The starting design is a 65-residue minibinder that lays a helix and a strand against ferrous iron transport protein A from Coriobacteriales. All structures and outcomes here come from computational prediction of the interface, not from measurement.

Target: MRPNSMSSHSAANLPLMMVSEGDAVVVSRICGSKELRQHMAAMGFVEGAEVRVVSHVNGDCIVKVKGATFALNRQMTSHILVN

Starting binder: MKVTEKERKFRKKLFKNEKSLALLVKKEVEKKDEDYEIRFFLNPDSFFVIPSLTFLKLIKEELAQ

Folding the sequences together gives this model.
Amino acid sequence: MRPNSMSSHSAANLPLMMVSEGDAVVVSRICGSKELRQHMAAMGFVEGAEVRVVSHVNGDCIVKVKGATFALNRQMTSHILVN
Amino acid sequence: MKVTEKERKFRKKLFKNEKSLALLVKKEVEKKDEDYEIRFFLNPDSFFVIPSLTFLKLIKEELAQ
């Protein structure tokens, strides 16, 4: 329900680095090259995907998306917006 | 082996530039007796995939010197 037509990413979106470990959130935008976004999409890491934050320390995160484990530094987590 | 050298090169860079993330992943991998793939995305143009038990071996080697 949260495609671009319902709400802007600026109103409800927060960086992944702000999400507490143990919480599940939904990806609203991923900043990055087309190649990076395509690689993440192939693994199921796309807008609308549910992301479970497994661990979070000072902006660095380990997350799961459809059973795949991602390790993201705070540079990445600051540019991945979730709601 | 070339895959091994690529993994050692990645571990070296990760520990030099992202030590806190490396330690976070080590702690998480140690919670489970499983081998799974960990997908490191460190900036929009940089990613690396490594099996969790291989990563654990390499990071322990780095810490032990």

The binder's strand pairs with a target strand, through backbone hydrogen bonds from Arg39 and Phe41 to target Thr69 and Ala71. On one side, the binder's second helix rests Leu21, Leu24, Val25 and Glu28 on the target's sheet, around Ile62. On the other, the loop after the binder's strand runs past the target helix bearing Glu35 and His39.

The first round makes D45L in that loop, where Asp45 hydrogen-bonds to target Ser33. In this variant, the predicted interaction with the target is preserved. Leu45 finds no steady partner, so the hydrogen bond seems to be worth little. A tie leaves the best design so far in place, and Asp45 stays.

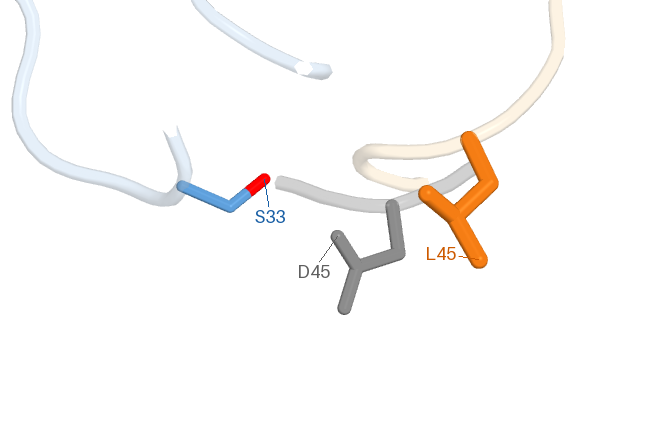
D45L beside target Ser33, with the old side chain gray, the new one orange and target residues blue. In every panel, a dashed line is a polar contact in that particular model; the text goes by what most predictions agree on, which may be fewer bonds.

Round two makes L24E, at a helix leucine that lies against target Ser55, Val57, Asp60 and Ile62. All told, the variant is predicted to bind no differently. Glu24 keeps most of that packing and hydrogen-bonds to target Ser55, while binder Glu28 loses its own bond there. One bond may simply stand in for the other.

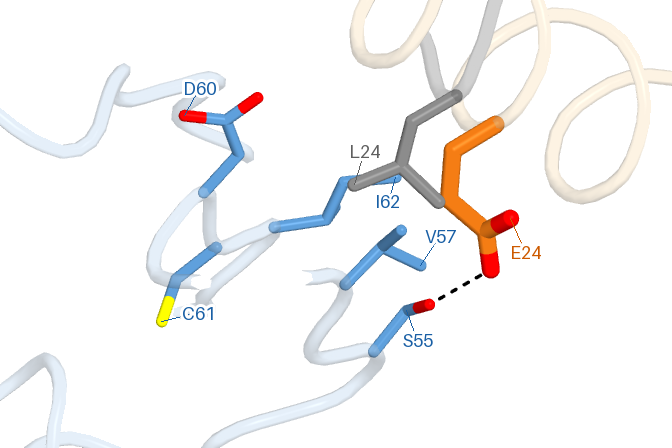
L24E with target Ser55, Val57, Asp60 and Ile62.

E28D shortens the binder glutamate that lies across target Val54 and Ile62 and hydrogen-bonds to Ser55. The sequence containing it is predicted to bind far more loosely. No reliable placement of the binder emerges, so there are no new contacts to read. Since the charge is unchanged, the longer reach of glutamate is probably what matters.

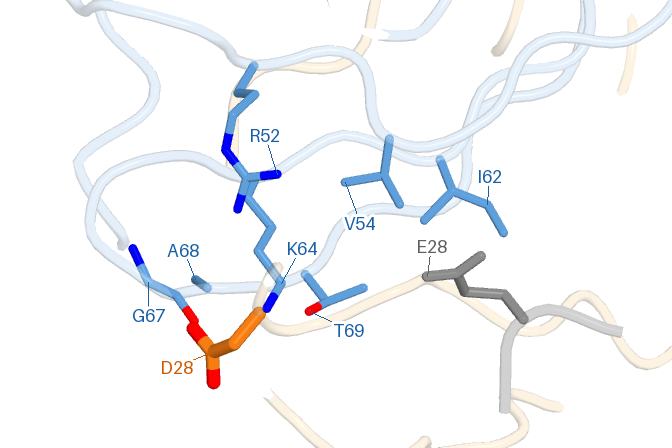
E28D laid onto the earlier design's pose, near target Val54, Ile62 and Lys64.

Round four pairs L24S with I38V. Binder Leu24 covers the sheet around target Val57 and Ile62, while Ile38, on the binder's strand, only grazes target Thr69 and Ala71. Once both are made, the modelled interaction is severely undermined, and the binder's position becomes uncertain. Both mutations remove nonpolar bulk, but this round cannot divide the blame.

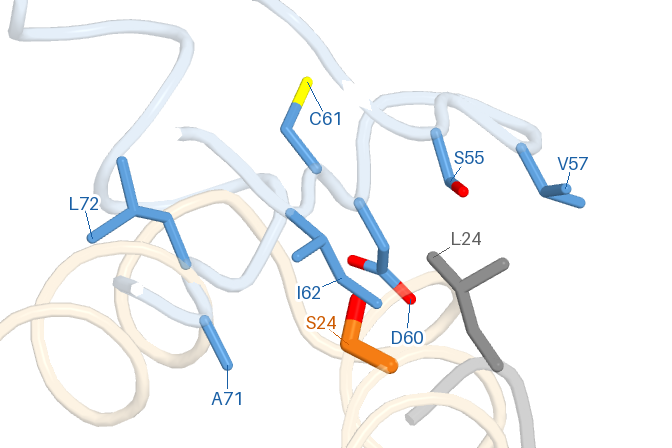
L24S laid onto the earlier design's pose, near target Ser55, Val57 and Ile62.

Next is F41I, on the binder's strand, where the phenyl ring sits among target Leu36, Met40, Phe70, Leu72 and Met76. Following this mutation, the complex shows improved predicted binding, and Ile41 is carried forward. It keeps the backbone bond to target Ala71 and trades contact with Leu36 for Met43. A β-branched side chain favors strand geometry, and its compact shape may also fit this methionine-rich pocket better.

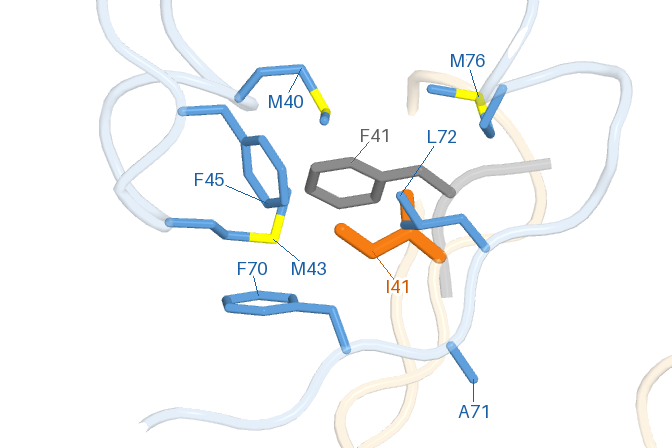
F41I among target Met40, Met43, Phe70, Leu72 and Met76.

N43D puts a charge on a binder loop residue that just brushes target Met76. The prediction is no gain, no loss. Asp43 makes the same glancing contact, and probably sits too far toward the rim for its charge to count.

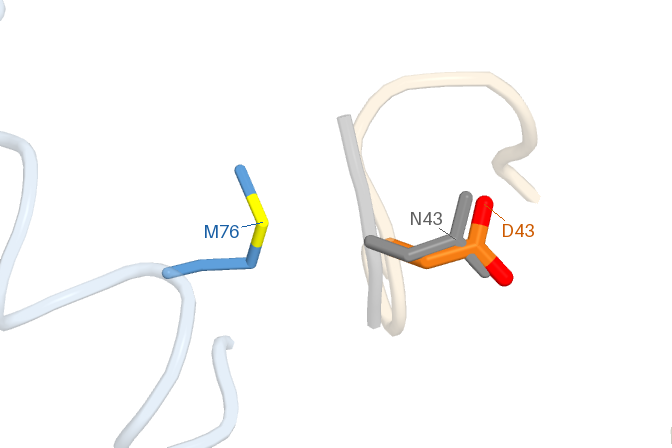
N43D beside target Met76.

Round seven makes I38T, at the strand isoleucine that lightly touches target Thr69 and Ala71. In this variant, the computed interaction is weakened. Thr38 touches the same residues just as lightly, so the contacts do not explain the loss. Isoleucine may help hold the binder's own strand and helix together, which a smaller, polar residue would do less well.

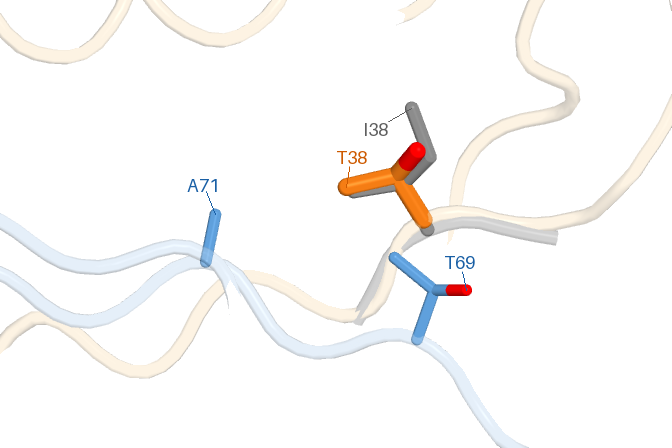
I38T with target Thr69 and Ala71.

L24S now comes alone, removing the leucine that meets target Ser55, Val57, Asp60 and Ile62. All told, the variant is expected to bind much like the best design so far. Ser24 hardly reaches target Val57 and Ile62, and binder Glu28 loses its bond to Ser55, so both interactions look dispensable. That points to I38V, or the combination, in round four, although the background then had Phe41.

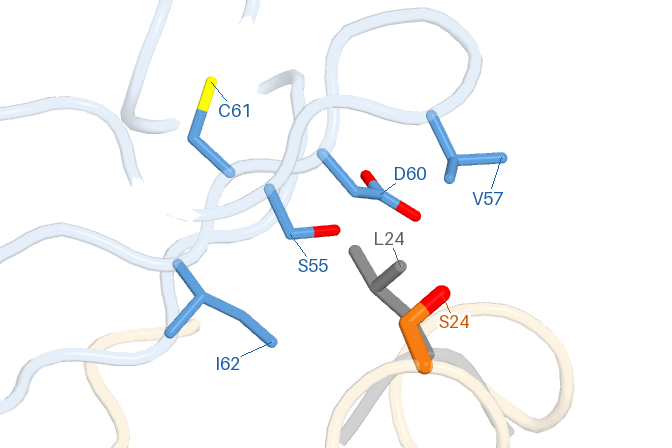
L24S with target Ser55, Val57, Asp60 and Ile62.

L24M puts a longer, flexible chain on the same patch of target sheet. The sequence containing it binds with about the same predicted tightness. Met24 spreads onto target His56 and Cys61, while binder Glu28 again loses its hydrogen bond. Covering more surface here apparently buys little, and Leu24 stays.

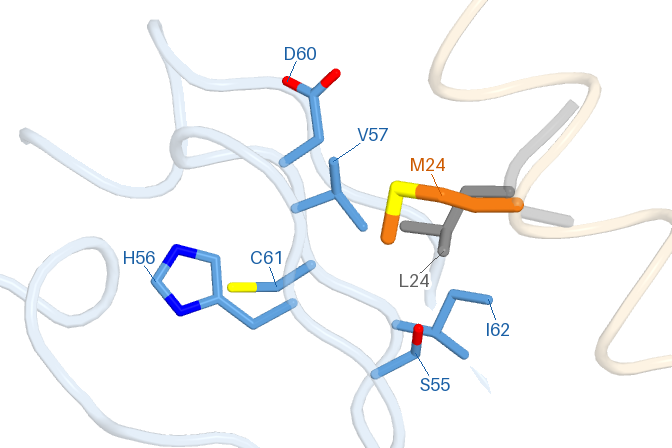
L24M with target Ser55, His56, Val57, Cys61 and Ile62.

Round ten combines D45K and F47T in the binder's loop. In the best design so far, Asp45 sits near the like charge of target Glu35, and Phe47 leans on target Met43. Once these mutations are made, the predicted interaction is strengthened, and both are carried forward with Ile41. Lys45 lies against target Glu35, while Thr47 keeps the Met43 contact and hydrogen-bonds to target His39. Relief of charge repulsion and the new bond are both plausible causes, and neither is isolated.

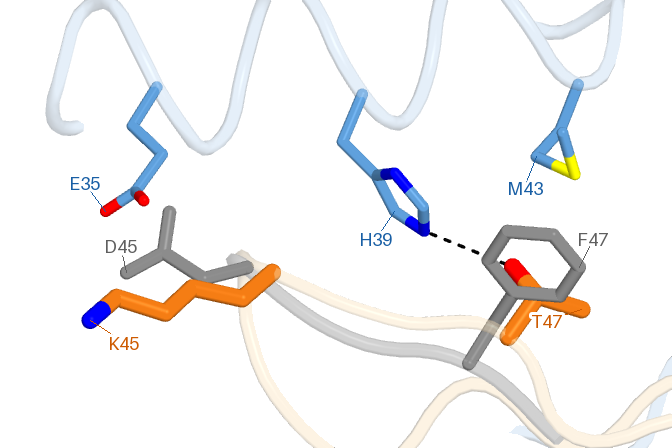
D45K and F47T with target Glu35, His39 and Met43.

D33G removes a binder loop side chain that has no lasting contact with the target. Following it, the modelled complex shows unchanged binding. Gly33 makes no steady contact either, and the loop seems to tolerate the extra flexibility.

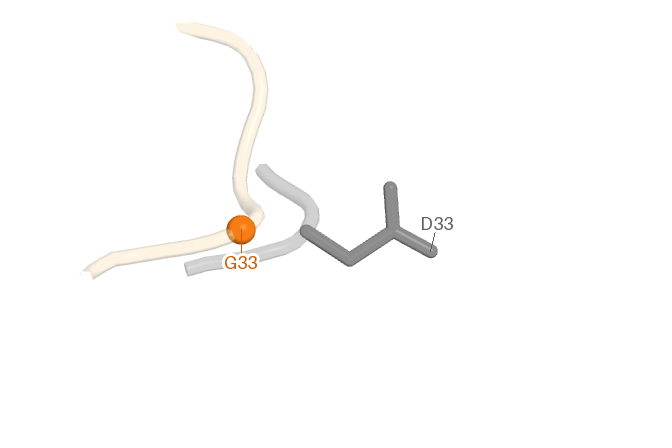
D33G, with no target residue close enough to be drawn.

Round twelve brings E37F and P44R. Binder Glu37 skims target Thr69, and Pro44 rests on target Leu36. The pair brings neither gain nor loss in predicted binding. Phe37 stays peripheral, whereas Arg44 keeps the Leu36 contact, forms a salt bridge with target Glu35 and makes a backbone hydrogen bond to His39. Binder Ser46 loses its own bond to that histidine, which may offset the additions.

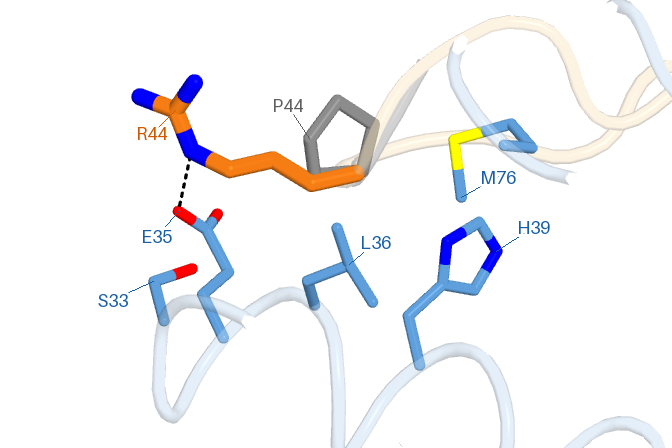
P44R with target Glu35, Leu36 and His39.

V25Y and K45T change the helix valine on target Ile62 and the loop lysine on target Glu35. In this variant, the predicted interaction is greatly weakened. Tyr25 and Thr45 keep the same partners, so the contacts offer no explanation. A tyrosine could be too bulky between the binder's helix and the target's sheet, but its effect cannot be separated from that of the threonine.

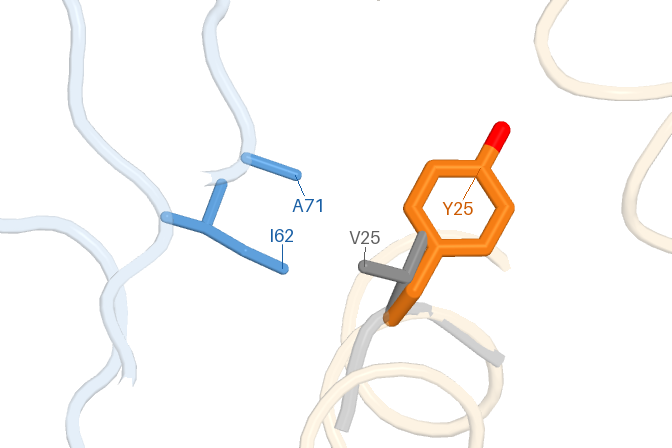
V25Y with target Ile62 and Ala71.

I41H replaces the binder isoleucine nestled among target Met40, Met43, Phe70, Leu72 and Met76. All told, the variant is predicted to bind far more weakly. His41 keeps the strand pairing and gains a hydrogen bond to target His39, but loses touch with Phe70, and binder Ser46 gives up its bond to His39. Burying a polar ring in this greasy pocket probably costs more than a hydrogen bond repays.

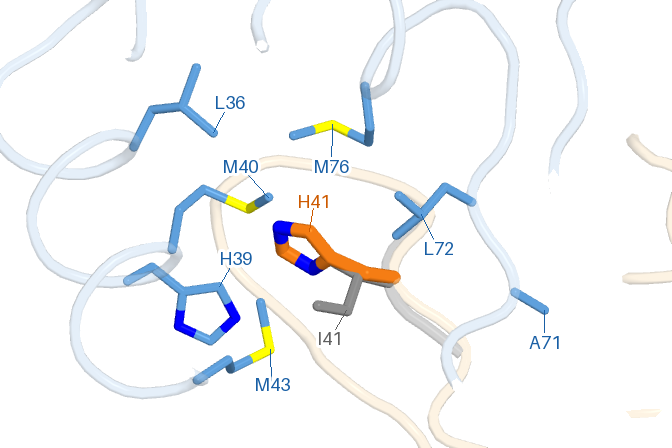
I41H among target His39, Met40, Met43, Leu72 and Met76.

Round fifteen makes E18K and L21A. Binder Glu18 hydrogen-bonds to target Asn73 and sits near the like charge of Asp60, while binder Leu21 fits against target Asp60, Ala71 and Asn73. The sequence containing both is expected to bind much more loosely, and it yields no trustworthy bound arrangement. Lysine might seem a better neighbor for an aspartate, but any benefit is presumably outweighed by losing the leucine's packing, the glutamate's hydrogen bond, or both.

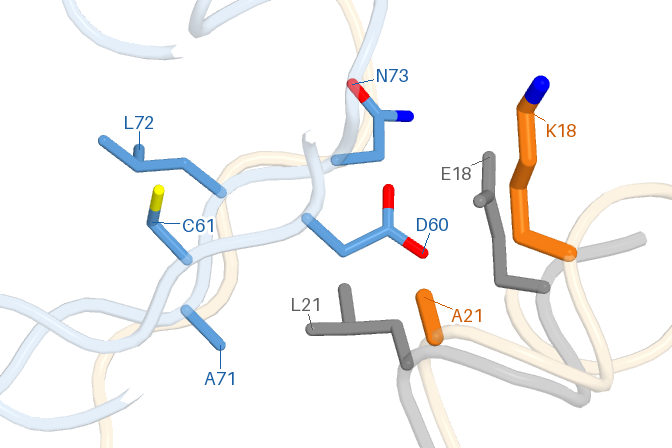
E18K and L21A laid onto the earlier design's pose, near target Asp60, Ala71 and Asn73.

L24M returns, now alongside Lys45 and Thr47, with Leu24 touching target Ser55, Val57 and Ile62. Once it is made, the computed interaction remains as in the best design so far. Met24 adds target His56, Asp60 and Cys61, but binder Ser20 loses its bond to Asp60 and binder Leu21 leaves Ala71. The helix seems to redistribute its contacts without net benefit.

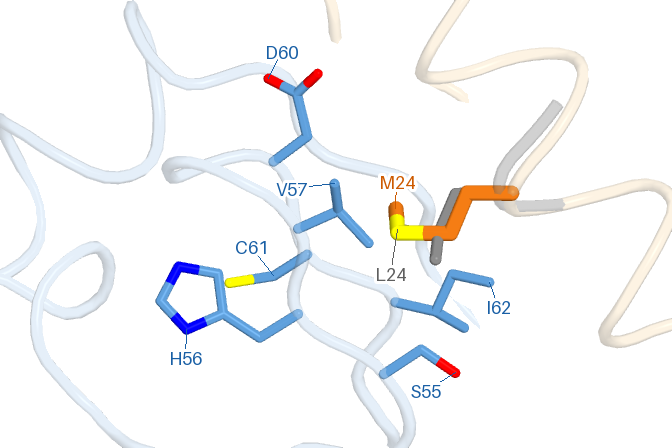
L24M with target Ser55, His56, Val57, Asp60, Cys61 and Ile62.

E37L changes the binder strand residue that skims target Thr69. Following it, predicted binding is essentially unchanged. Leu37 is just as marginal a contact, which suggests the interface has little use for either charge or hydrophobicity here.

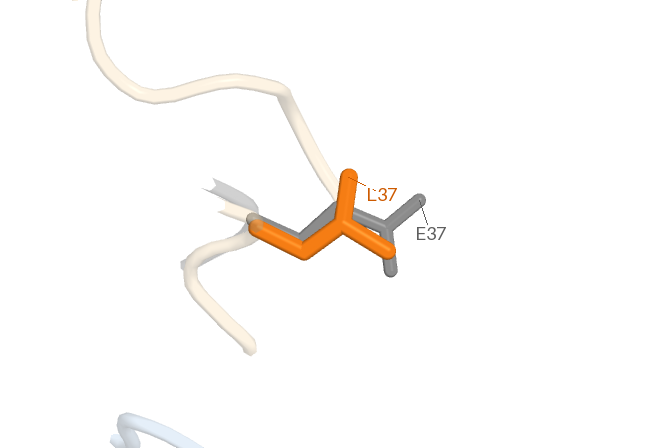
E37L, with no target residue near enough to be drawn.

Round eighteen pairs E37S, again at the edge of target Thr69, with K45Y, at the lysine lying on target Glu35. The computed result is a draw. Ser37 stays peripheral and Tyr45 takes over the contact with Glu35. A positive charge at binder position 45 therefore looks unnecessary.

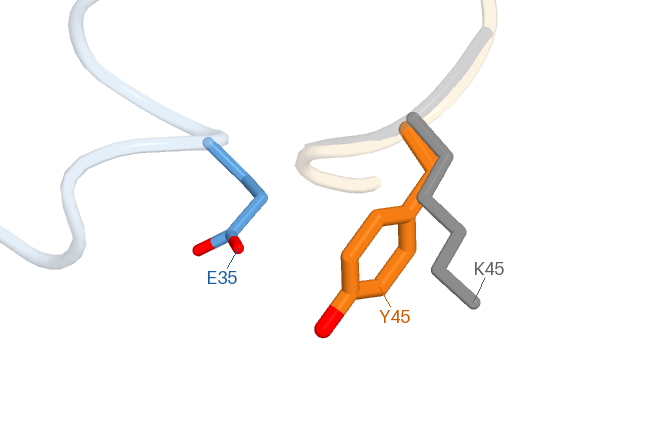
K45Y beside target Glu35.

R11V lies in the binder's first helix, where Arg11 has no steady contact with the target. This variant is a keeper, predicted to bind better. Val11 has no steady contact either, so the contacts do not explain the gain. An indirect effect on the binder's own fold is possible.

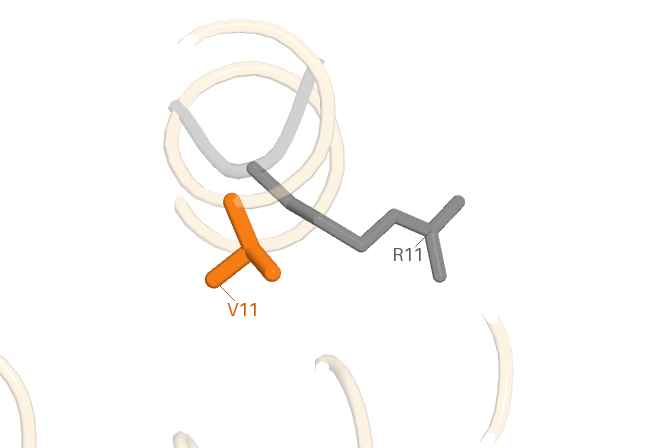
R11V, with no target residue within drawing range.

The best design overall carries R11V, F41I, D45K and F47T. It is predicted to bind far better than the start, with a confidently modelled interface.

Its sequence: MKVTEKERKFVKKLFKNEKSLALLVKKEVEKKDEDYEIRFILNPKSTFVIPSLTFLKLIKEELAQ

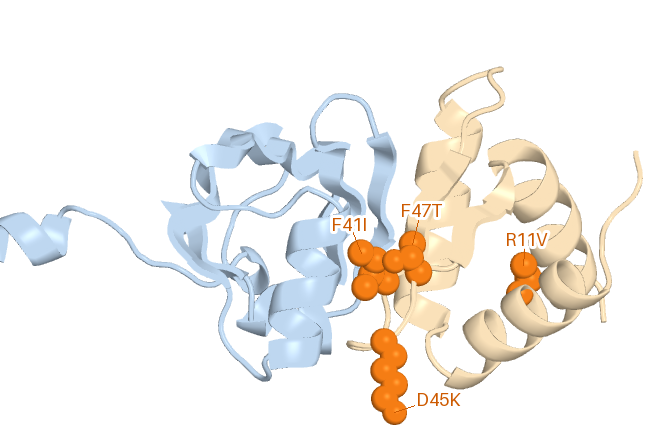
The whole final complex, with the target pale blue, the binder pale orange and the side chains that differ from the start as orange spheres.

For this target, the predictions favor a binder strand whose positions 39 and 41 pair with the backbone of target Thr69 and Ala71. Position 41 should put a nonpolar side chain into the pocket of target Met40, Met43, Phe70, Leu72 and Met76, where isoleucine does better than phenylalanine and far better than histidine. Over the target's sheet, they favor keeping the full length of binder Glu28. Binder Glu18, Leu21 and the compact Val25 are also best retained, though that evidence comes from paired mutations. In the loop facing target Glu35 and His39, Lys45 with Thr47 is favored, with some latitude at 45.

Binder positions 24, 33, 37, 43 and 44 tolerate change, and extra contacts from 24 or 44 bring no predicted gain. Little contact does not make a position free, however, since binder Ile38 and Val11 are both preferred. The predictions argue against a polar ring at 41, a shorter acid at 28, a smaller side chain at 38 and, less certainly, trimming 21 or enlarging 25.